The starting design was a helical minibinder of 91 residues, set against the sulfur carrier protein ThiS from Candidatus Binatus sp. No experiments were involved: all structures and binding effects are computational predictions.

Target sequence: MPGSIATSITLNGDSYPLDADTPLTALLERLNMRRGRVAVEINREIVLKANYDATMVRAGDNVEIINFVGGG

Starting binder sequence: SSARKFRLFMQLAKETIEDLAAETDDPERRAQLEKLIEELDEINRKLEEDEEEAYKEMRELLEKMEKIAEKENPDLDEVVEEFKEFLRENQ

This is the structural model for those sequences.
Amino acid sequence: MPGSIATSITLNGDSYPLDADTPLTALLERLNMRRGRVAVEINREIVLKANYDATMVRAGDNVEIINFVGGG
Amino acid sequence: SSARKFRLFMQLAKETIEDLAAETDDPERRAQLEKLIEELDEINRKLEEDEEEAYKEMRELLEKMEKIAEKENPDLDEVVEEFKEFLRENQ
Repeated sequence: MPGSIATSITLNGDSYPLDADTPLTALLERLNMRRGRVAVEINREIVLKANYDATMVRAGDNVEIINFVGGG
Repeated sequence: SSARKFRLFMQLAKETIEDLAAETDDPERRAQLEKLIEELDEINRKLEEDEEEAYKEMRELLEKMEKIAEKENPDLDEVVEEFKEFLRENQ
């Protein structure tokens, strides 16, 4: 459909659907990664934990996440 | 790439150690933890110049981190074990 927005990101090398600009903290919640330790890189830049609340994930972003505890 | 994951592991280790330093009441232990953070930052800089030397230095630093954790910091112990496994895979 012309004008339709197909929204996805690359997450750890795989396509992951994202239907709207999403705060990083909300993405982590969807991934069940709110507990434990995480490290996040978006578009080859490390996101500091202090900046998670102000960081948005958008279609086309290349996201790499390492998470330990509860999911491995 | 391997370098992307190495930096992520370093950031994870750094943030874990920062939390421990903020929690401790022992100035000697806090100084040990702050020294580890300085060493992590040095290794991160070296990664851009000599990746293999950075990996070697990180293996040595992980042994220090394990001793400082004293098996009473499960978050740090887990980070150390996962980082060691990553480094073995990228030998």

The binder's first helix lay across the target's strands. Binder Leu8 contacted target Ala39, Val40, Glu41, Glu64 and Ile66, with binder Phe9 and Leu12 reaching target Phe68 alongside. Binder Arg4 and Glu15 made polar contacts at either end. From the fourth helix, binder Asp75 paired with target Arg37, and binder Glu82 rested on target Phe68. This design was the first incumbent, the best so far on which each variant was built.

For the variant with arginine 4 to lysine and glutamine 11 to proline, predicted affinity declined sharply. Binder Arg4 had formed a salt bridge with target Glu41 and a hydrogen bond with target Asn62, while binder Gln11 had rested on target Ile46. No reliable bound arrangement emerged. Lysine keeps the charge, so proline, which disrupts helical hydrogen bonding, was the likelier cause.

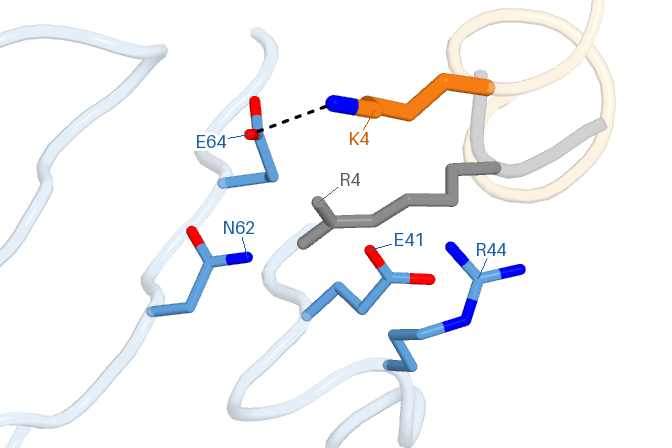
Arginine 4 to lysine near target Glu41, Arg44, Asn62 and Glu64, with the old side chain gray, the new one orange and target residues blue. Throughout, dashed lines are the polar contacts of just the one model drawn; the description keeps to bonds found in a majority of the models.

All told, leucine 8 to arginine with phenylalanine 9 to asparagine was predicted to bind far more weakly. Both original side chains had covered target Ile66, and the variant could not be placed with confidence. Charged and polar groups probably suited this largely nonpolar patch poorly.

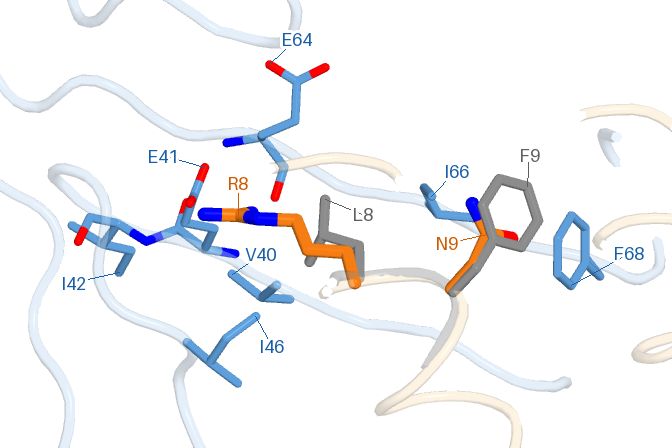
Leucine 8 to arginine and phenylalanine 9 to asparagine, overlaid on the earlier pose, with target Glu41, Ile66 and Phe68.

Leucine 8 to valine with aspartate 19 to asparagine fell far below the incumbent in predicted binding, leaving the complex uncertain. Binder Asp19, farther along the first helix, had no consistent contact to lose. The shorter valine may have failed to reach across the target's strands as leucine had.

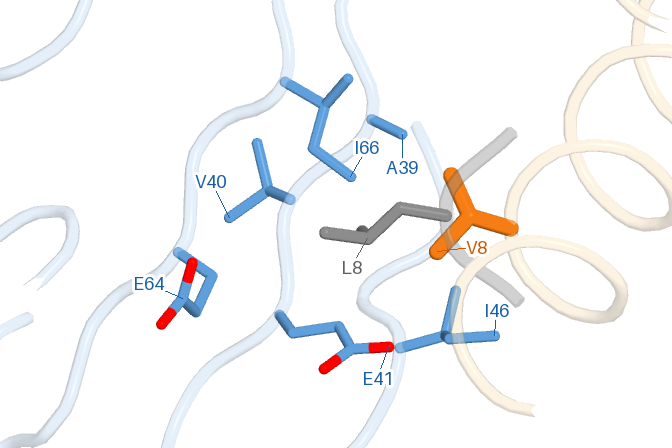
Leucine 8 to valine among target Ala39, Val40, Glu41 and Ile66.

Against the incumbent, arginine 4 to glutamate with arginine 7 to leucine was predicted to lose heavily. Binder Arg7 had only grazed target Ile46, whereas binder Arg4 had paired with target Glu41. Both positive charges near this acidic edge were removed together, and without a dependable structure their effects could not be separated.

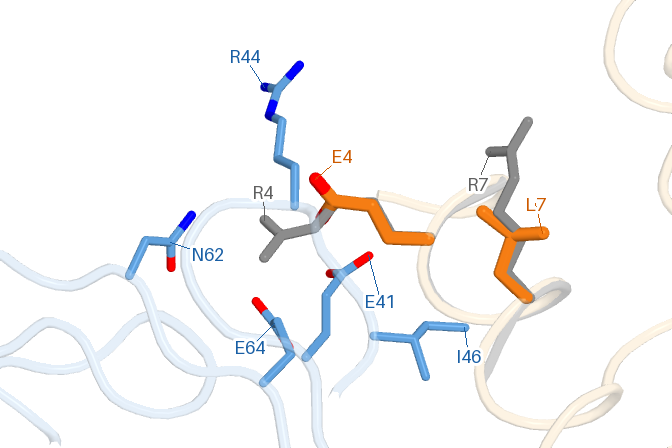
Arginine 4 to glutamate and arginine 7 to leucine near target Glu41, Arg44 and Ile46.

Phenylalanine 9 to tryptophan was classified as affinity-enhancing in the predictions and became the incumbent. The old ring had contacted target Ile66 and Phe68, and the new one kept only Ile66. Binder Lys5 gained a salt bridge with target Glu64, while binder Leu12 lost target Val38, Ala39 and Phe68. The larger ring may have seated the helix more favorably, though this mixed exchange did not clearly explain the gain.

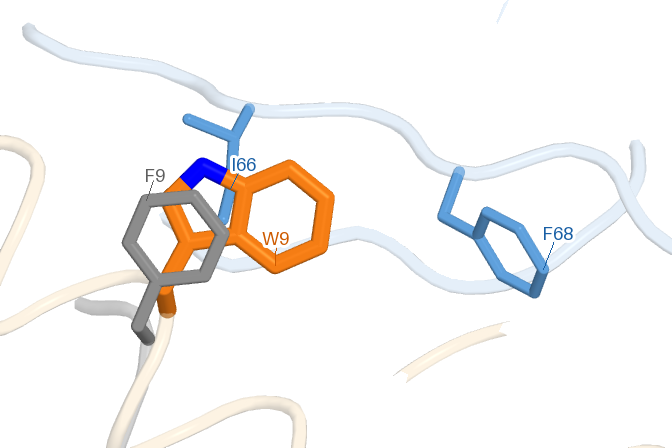
Phenylalanine 9 to tryptophan beside target Ile66 and Phe68.

With leucine 8 to isoleucine and threonine 16 to tryptophan, predicted affinity dropped steeply, and no convincing complex formed. In the incumbent, binder Thr16 had hydrogen-bonded to target Arg37. Isoleucine's branching close to the backbone might have fitted the strands poorly, or the bulky tryptophan might have crowded the neighboring loop.

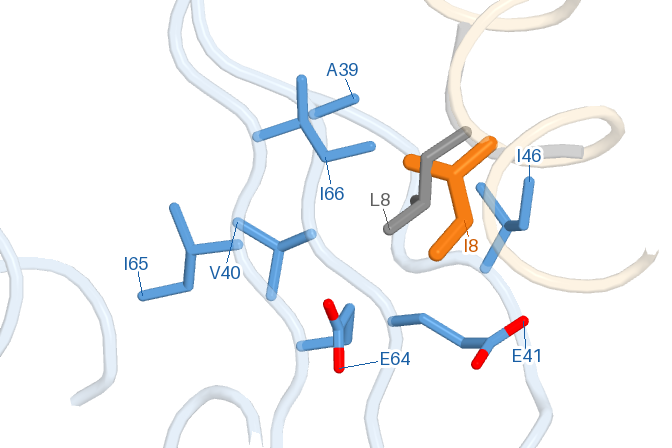
Leucine 8 to isoleucine among target Ala39, Glu41, Ile65 and Ile66.

Overall, arginine 4 to phenylalanine with lysine 5 to tyrosine was expected to bind much more weakly. Binder Phe4 lay against target Glu41, Arg44 and Glu64, and binder Tyr5 hydrogen-bonded to Glu64 and touched Ile66 of the target. However, the salt bridges from both positions disappeared, as did the contact between binder Leu12 and target Ile66. Aromatic packing apparently compensated poorly on this charged edge.

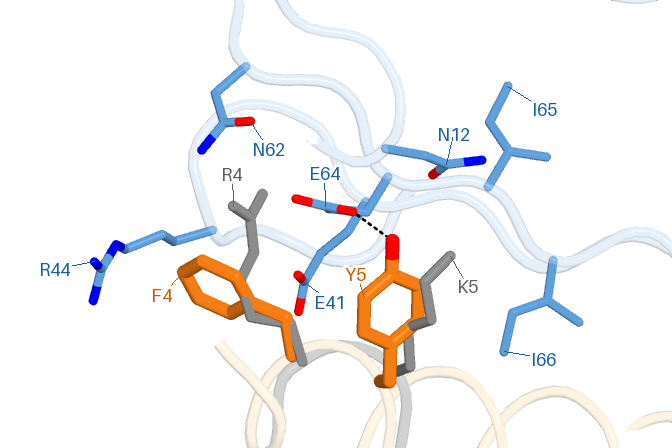
Arginine 4 to phenylalanine and lysine 5 to tyrosine near target Glu41, Arg44, Glu64 and Ile66.

The predictions placed glutamine 11 to serine with leucine 12 to isoleucine below the incumbent. The short serine gave up target Ile46 and only brushed target Ala39. Binder Ile12 kept target Arg37 and Ile66 and added Ala39 and Phe68, while binder Glu15 gained salt bridges to target Arg37 and Lys49. The added contacts did not account for the decline, which may have reflected uncovering target Ile46.

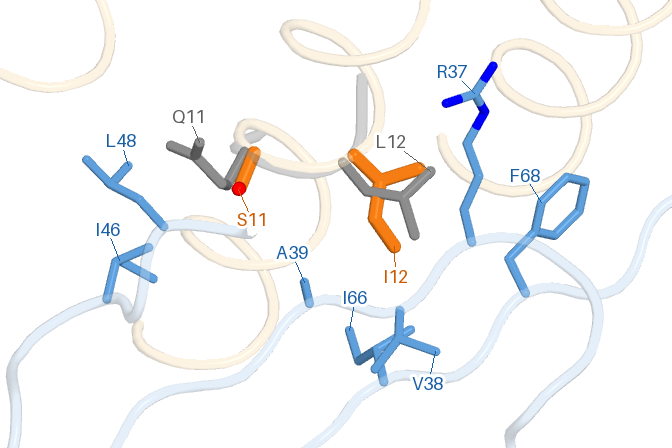
Leucine 12 to isoleucine and glutamine 11 to serine with target Arg37, Ala39, Ile46 and Phe68.

Relative to the incumbent, arginine 7 to glutamine, aspartate 19 to serine and valine 79 to alanine together lost badly in predicted binding. Binder Arg7 and Asp19 had by then formed salt bridges with target Glu41 and Arg37, respectively, and binder Val79, in the fourth helix, had contacted target Phe68. Removing those charges and trimming the nonpolar side chain may jointly explain why no stable placement was found.

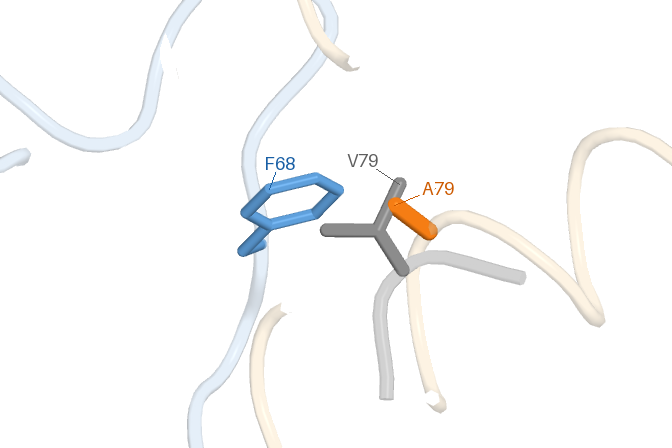
Valine 79 to alanine beside target Phe68.

Arginine 7 to serine with glutamate 78 to threonine was classed as strongly affinity-reducing in the model, and its position on the target was unresolved. Binder Glu78 had contacted target Phe68 and Gly70 and hydrogen-bonded to the Gly71 backbone. Serine could not replace the salt bridge from binder Arg7 to target Glu41, and threonine is a poor helix former. Either could have contributed.

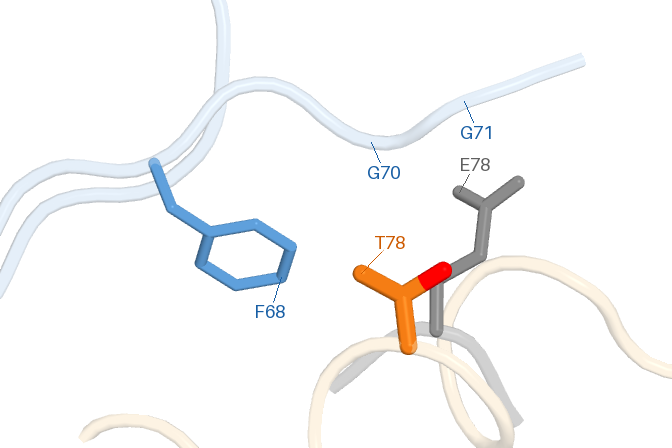
Glutamate 78 to threonine near target Phe68, Gly70 and Gly71.

For leucine 8 to valine with glutamate 78 to alanine, computed affinity declined greatly, and no trustworthy structure resulted. Alanine could not make glutamate's hydrogen bond to the target's tail. However, valine at binder position 8 had now appeared in separate unfavorable pairings, which pointed toward inadequate coverage of the target's strands.

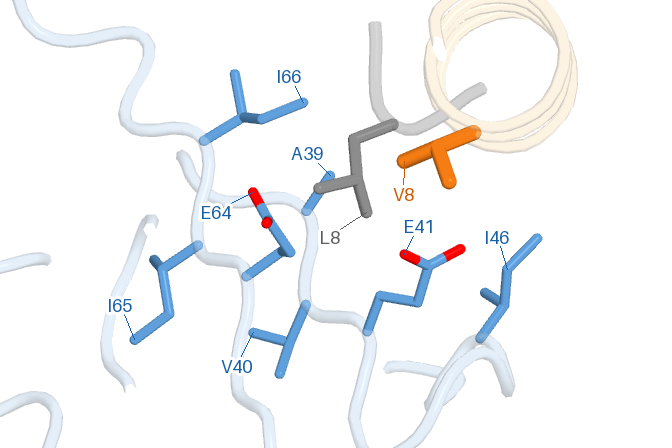
Leucine 8 to valine with target Ala39, Val40, Glu64 and Ile66.

Taken together, arginine 4 to glutamine, leucine 8 to tyrosine and aspartate 19 to asparagine were predicted to weaken binding severely. The binding geometry was left in doubt. The neutral amides removed the charges that had paired with target Glu41, Glu64 and Arg37, and tyrosine may have been too large for the space leucine occupied.

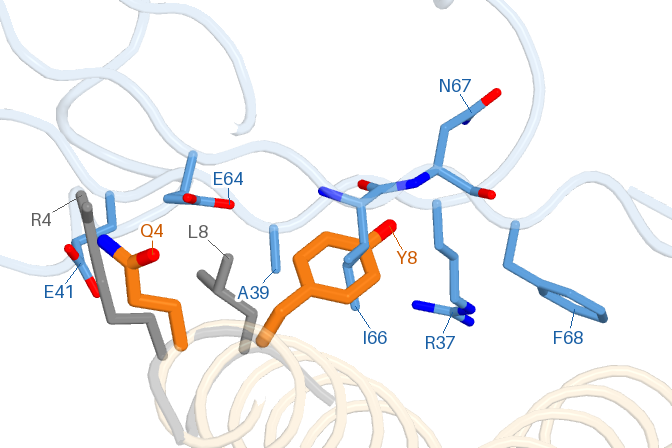
Leucine 8 to tyrosine and arginine 4 to glutamine, superimposed on the earlier pose, with target Ala39, Glu41, Glu64 and Ile66.

Modelling put the variant with glutamate 34 to lysine, leucine 40 to valine and glutamate 78 to alanine above the incumbent, and all three were carried forward. Binder positions 34 and 40, in the second helix, had no consistent target contact before or after. Binder Ala78 kept target Phe68 but released Gly70 and Gly71, and binder Lys5 gained packing against target Glu64. The source of the gain was unclear, but glutamate's hydrogen bond to the tail was evidently dispensable.

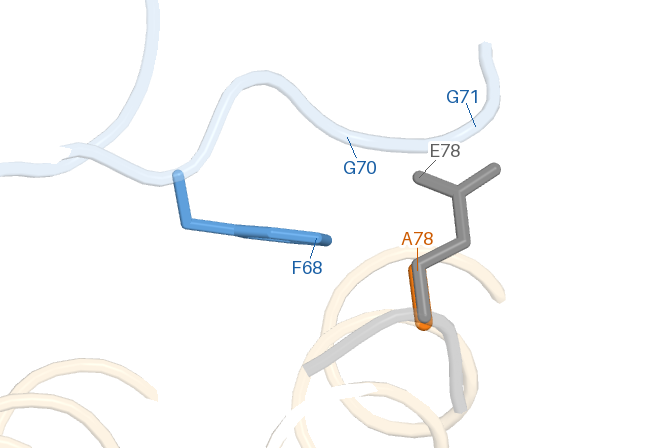
Glutamate 78 to alanine with target Phe68, Gly70 and Gly71.

Against the new incumbent, arginine 4 to tyrosine with alanine 78 to proline was predicted to lose by a wide margin. No credible complex was obtained. Tyrosine could not reproduce the salt bridges to target Glu41 and Glu64, and proline may have distorted the fourth helix where it met target Phe68.

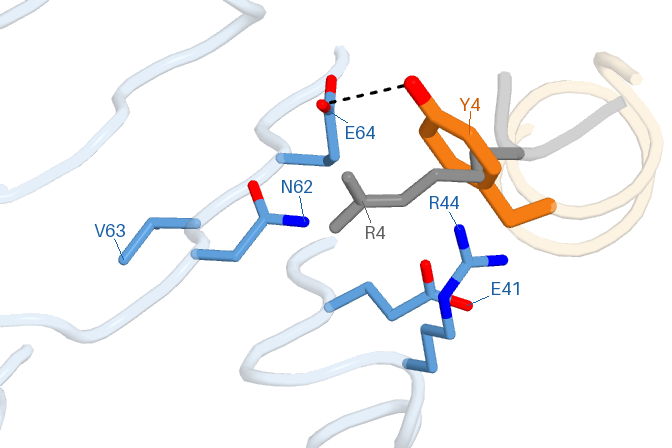
Arginine 4 to tyrosine near target Glu41, Arg44, Asn62 and Glu64.

Arginine 4 to aspartate with valine 79 to isoleucine was classified as roughly neutral for predicted affinity and was not retained. Binder Asp4 sat against the like charges of target Glu41 and Glu64, while binder Ile79 maintained the contact with target Phe68. Binder Arg7 picked up a salt bridge with target Glu41, binder Lys5 hydrogen-bonded to the target Ile65 backbone, and binder Gln11 reached target Ala39. These shifts may have offset the repulsion, suggesting that Arg4 was replaceable when its basic neighbors remained.

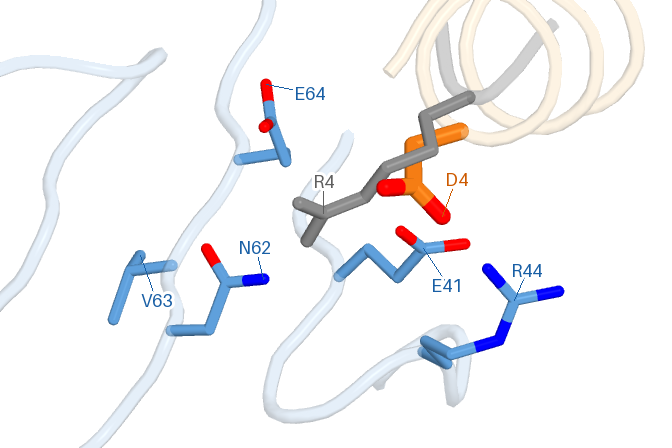
Arginine 4 to aspartate near target Glu41, Arg44 and Glu64.

With leucine 8 to histidine and glutamine 11 to alanine, predicted affinity fell markedly, and the binder had no well-defined placement. Both original residues had contacted target Ile46. A polar ring probably substituted poorly for leucine on the strands, and alanine offered little reach.

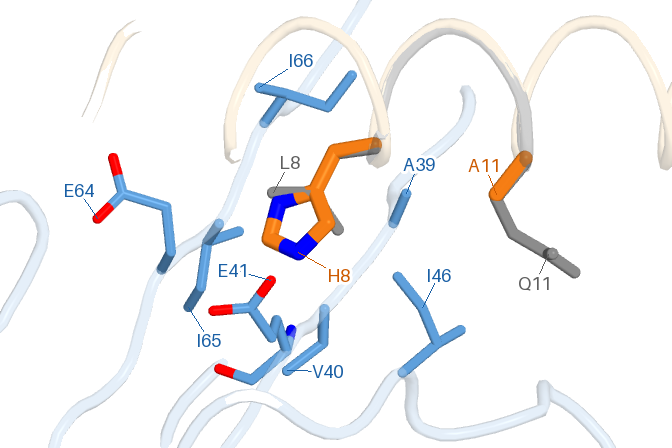
Leucine 8 to histidine and glutamine 11 to alanine, laid over the earlier pose, with target Ala39, Ile46 and Ile66.

In sum, serine 1 to asparagine with aspartate 19 to tryptophan was computed to bind far more weakly. Neither new residue held a target contact, so the binder's terminus no longer skimmed target Glu64 and position 19 lost its salt bridge with target Arg37. Binder Lys5 also released target Glu64, and binder Leu8 released target Ile46. Losing charge pairs at both ends of the helix plausibly outweighed a new contact between binder Leu12 and target Phe68.

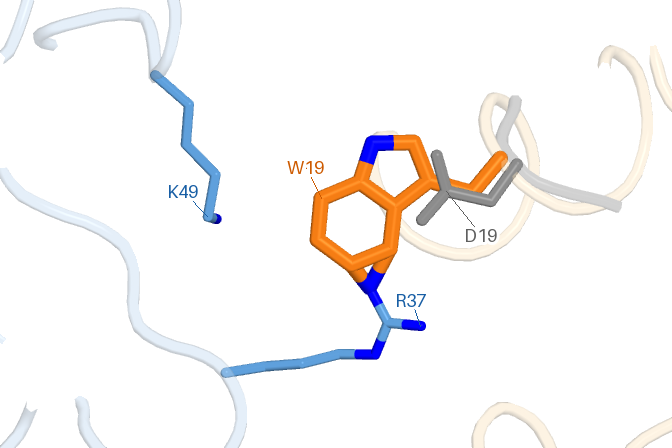
Aspartate 19 to tryptophan with target Arg37 and Lys49.

Glutamate 15 to tyrosine with glutamate 82 to glutamine came out above the incumbent in predicted binding, and both were kept. Binder Glu15 had by then only brushed the target, whereas Tyr15 lay against target Lys49 and hydrogen-bonded to its backbone. Binder Gln82 retained target Phe68 and added a hydrogen bond to the Val69 backbone. Binder Leu12 and Pro74 gained contacts toward the target's tail, although binder Lys5 lost its salt bridge and Leu8 lost some packing. Either new hydrogen bond could have helped, since tyrosine and glutamine can donate to backbone carbonyls and charged glutamate cannot.

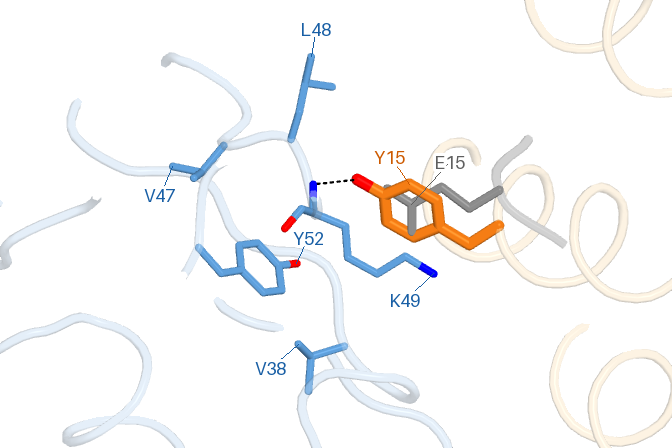
Glutamate 15 to tyrosine near target Val38, Leu48, Lys49 and Tyr52.

Compared with that incumbent, threonine 16 to methionine with aspartate 77 to alanine was predicted to win on binding and was adopted. Binder Met16 settled against target Phe68, which threonine had only grazed. Binder position 77, in the fourth helix, stayed out of contact. Binder Lys5 regained its salt bridge with target Glu64, and binder Leu12 left target Asn67. Methionine's long, flexible, nonpolar side chain plausibly suited the ring, though alanine may also have stabilized its helix.

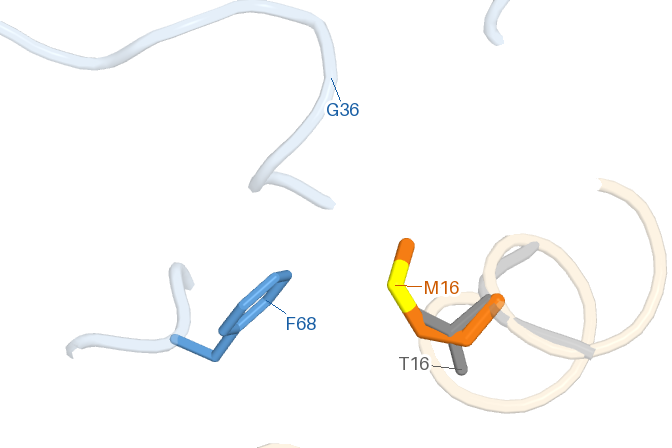
Threonine 16 to methionine near target Gly36 and Phe68.

This variant was the best overall, with a confidently modelled interface and predicted binding far better than at the start. Its new residues were Trp9, Tyr15, Met16, Lys34, Val40, Ala77, Ala78 and Gln82.

Final binder sequence: SSARKFRLWMQLAKYMIEDLAAETDDPERRAQLKKLIEEVDEINRKLEEDEEEAYKEMRELLEKMEKIAEKENPDLAAVVEQFKEFLRENQ

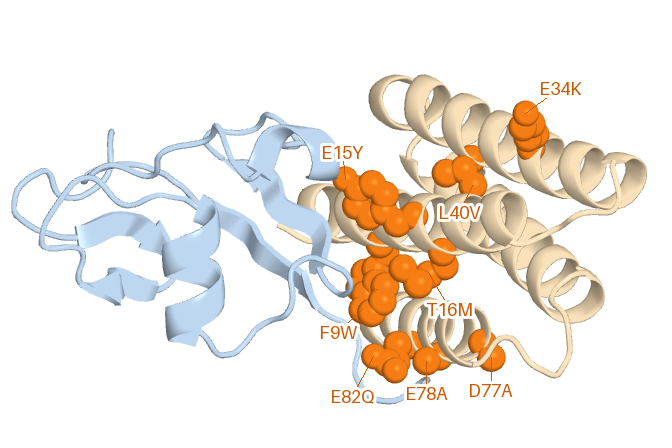
The whole final complex, with the target pale blue, the binder pale orange and side chains that differ from the start as orange spheres.

The predictions favored a nonpolar center with polar contacts around it. Leucine at binder position 8 spanned the target's strands, and tryptophan at 9, the only replacement tested alone, covered target Ile66 and Phe68. Binder Leu12, Met16, Ala78 and Val79 further enclosed that phenylalanine, and binder Gln11 covered target Ile46. At the margins, the favored design offered hydrogen-bonding side chains, Tyr15 and Gln82, to the backbone of target Lys49 and Val69. It also kept basic residues at 4, 5 and 7 near target Glu41 and Glu64, and aspartates at 19 and 75 for target Arg37, although Arg4 itself appeared negotiable. Subject to the caveat that these changes came in combinations, the predictions argued against replacing Leu8, shortening Gln11, removing Arg7 or Asp19, or putting proline within either contacting helix.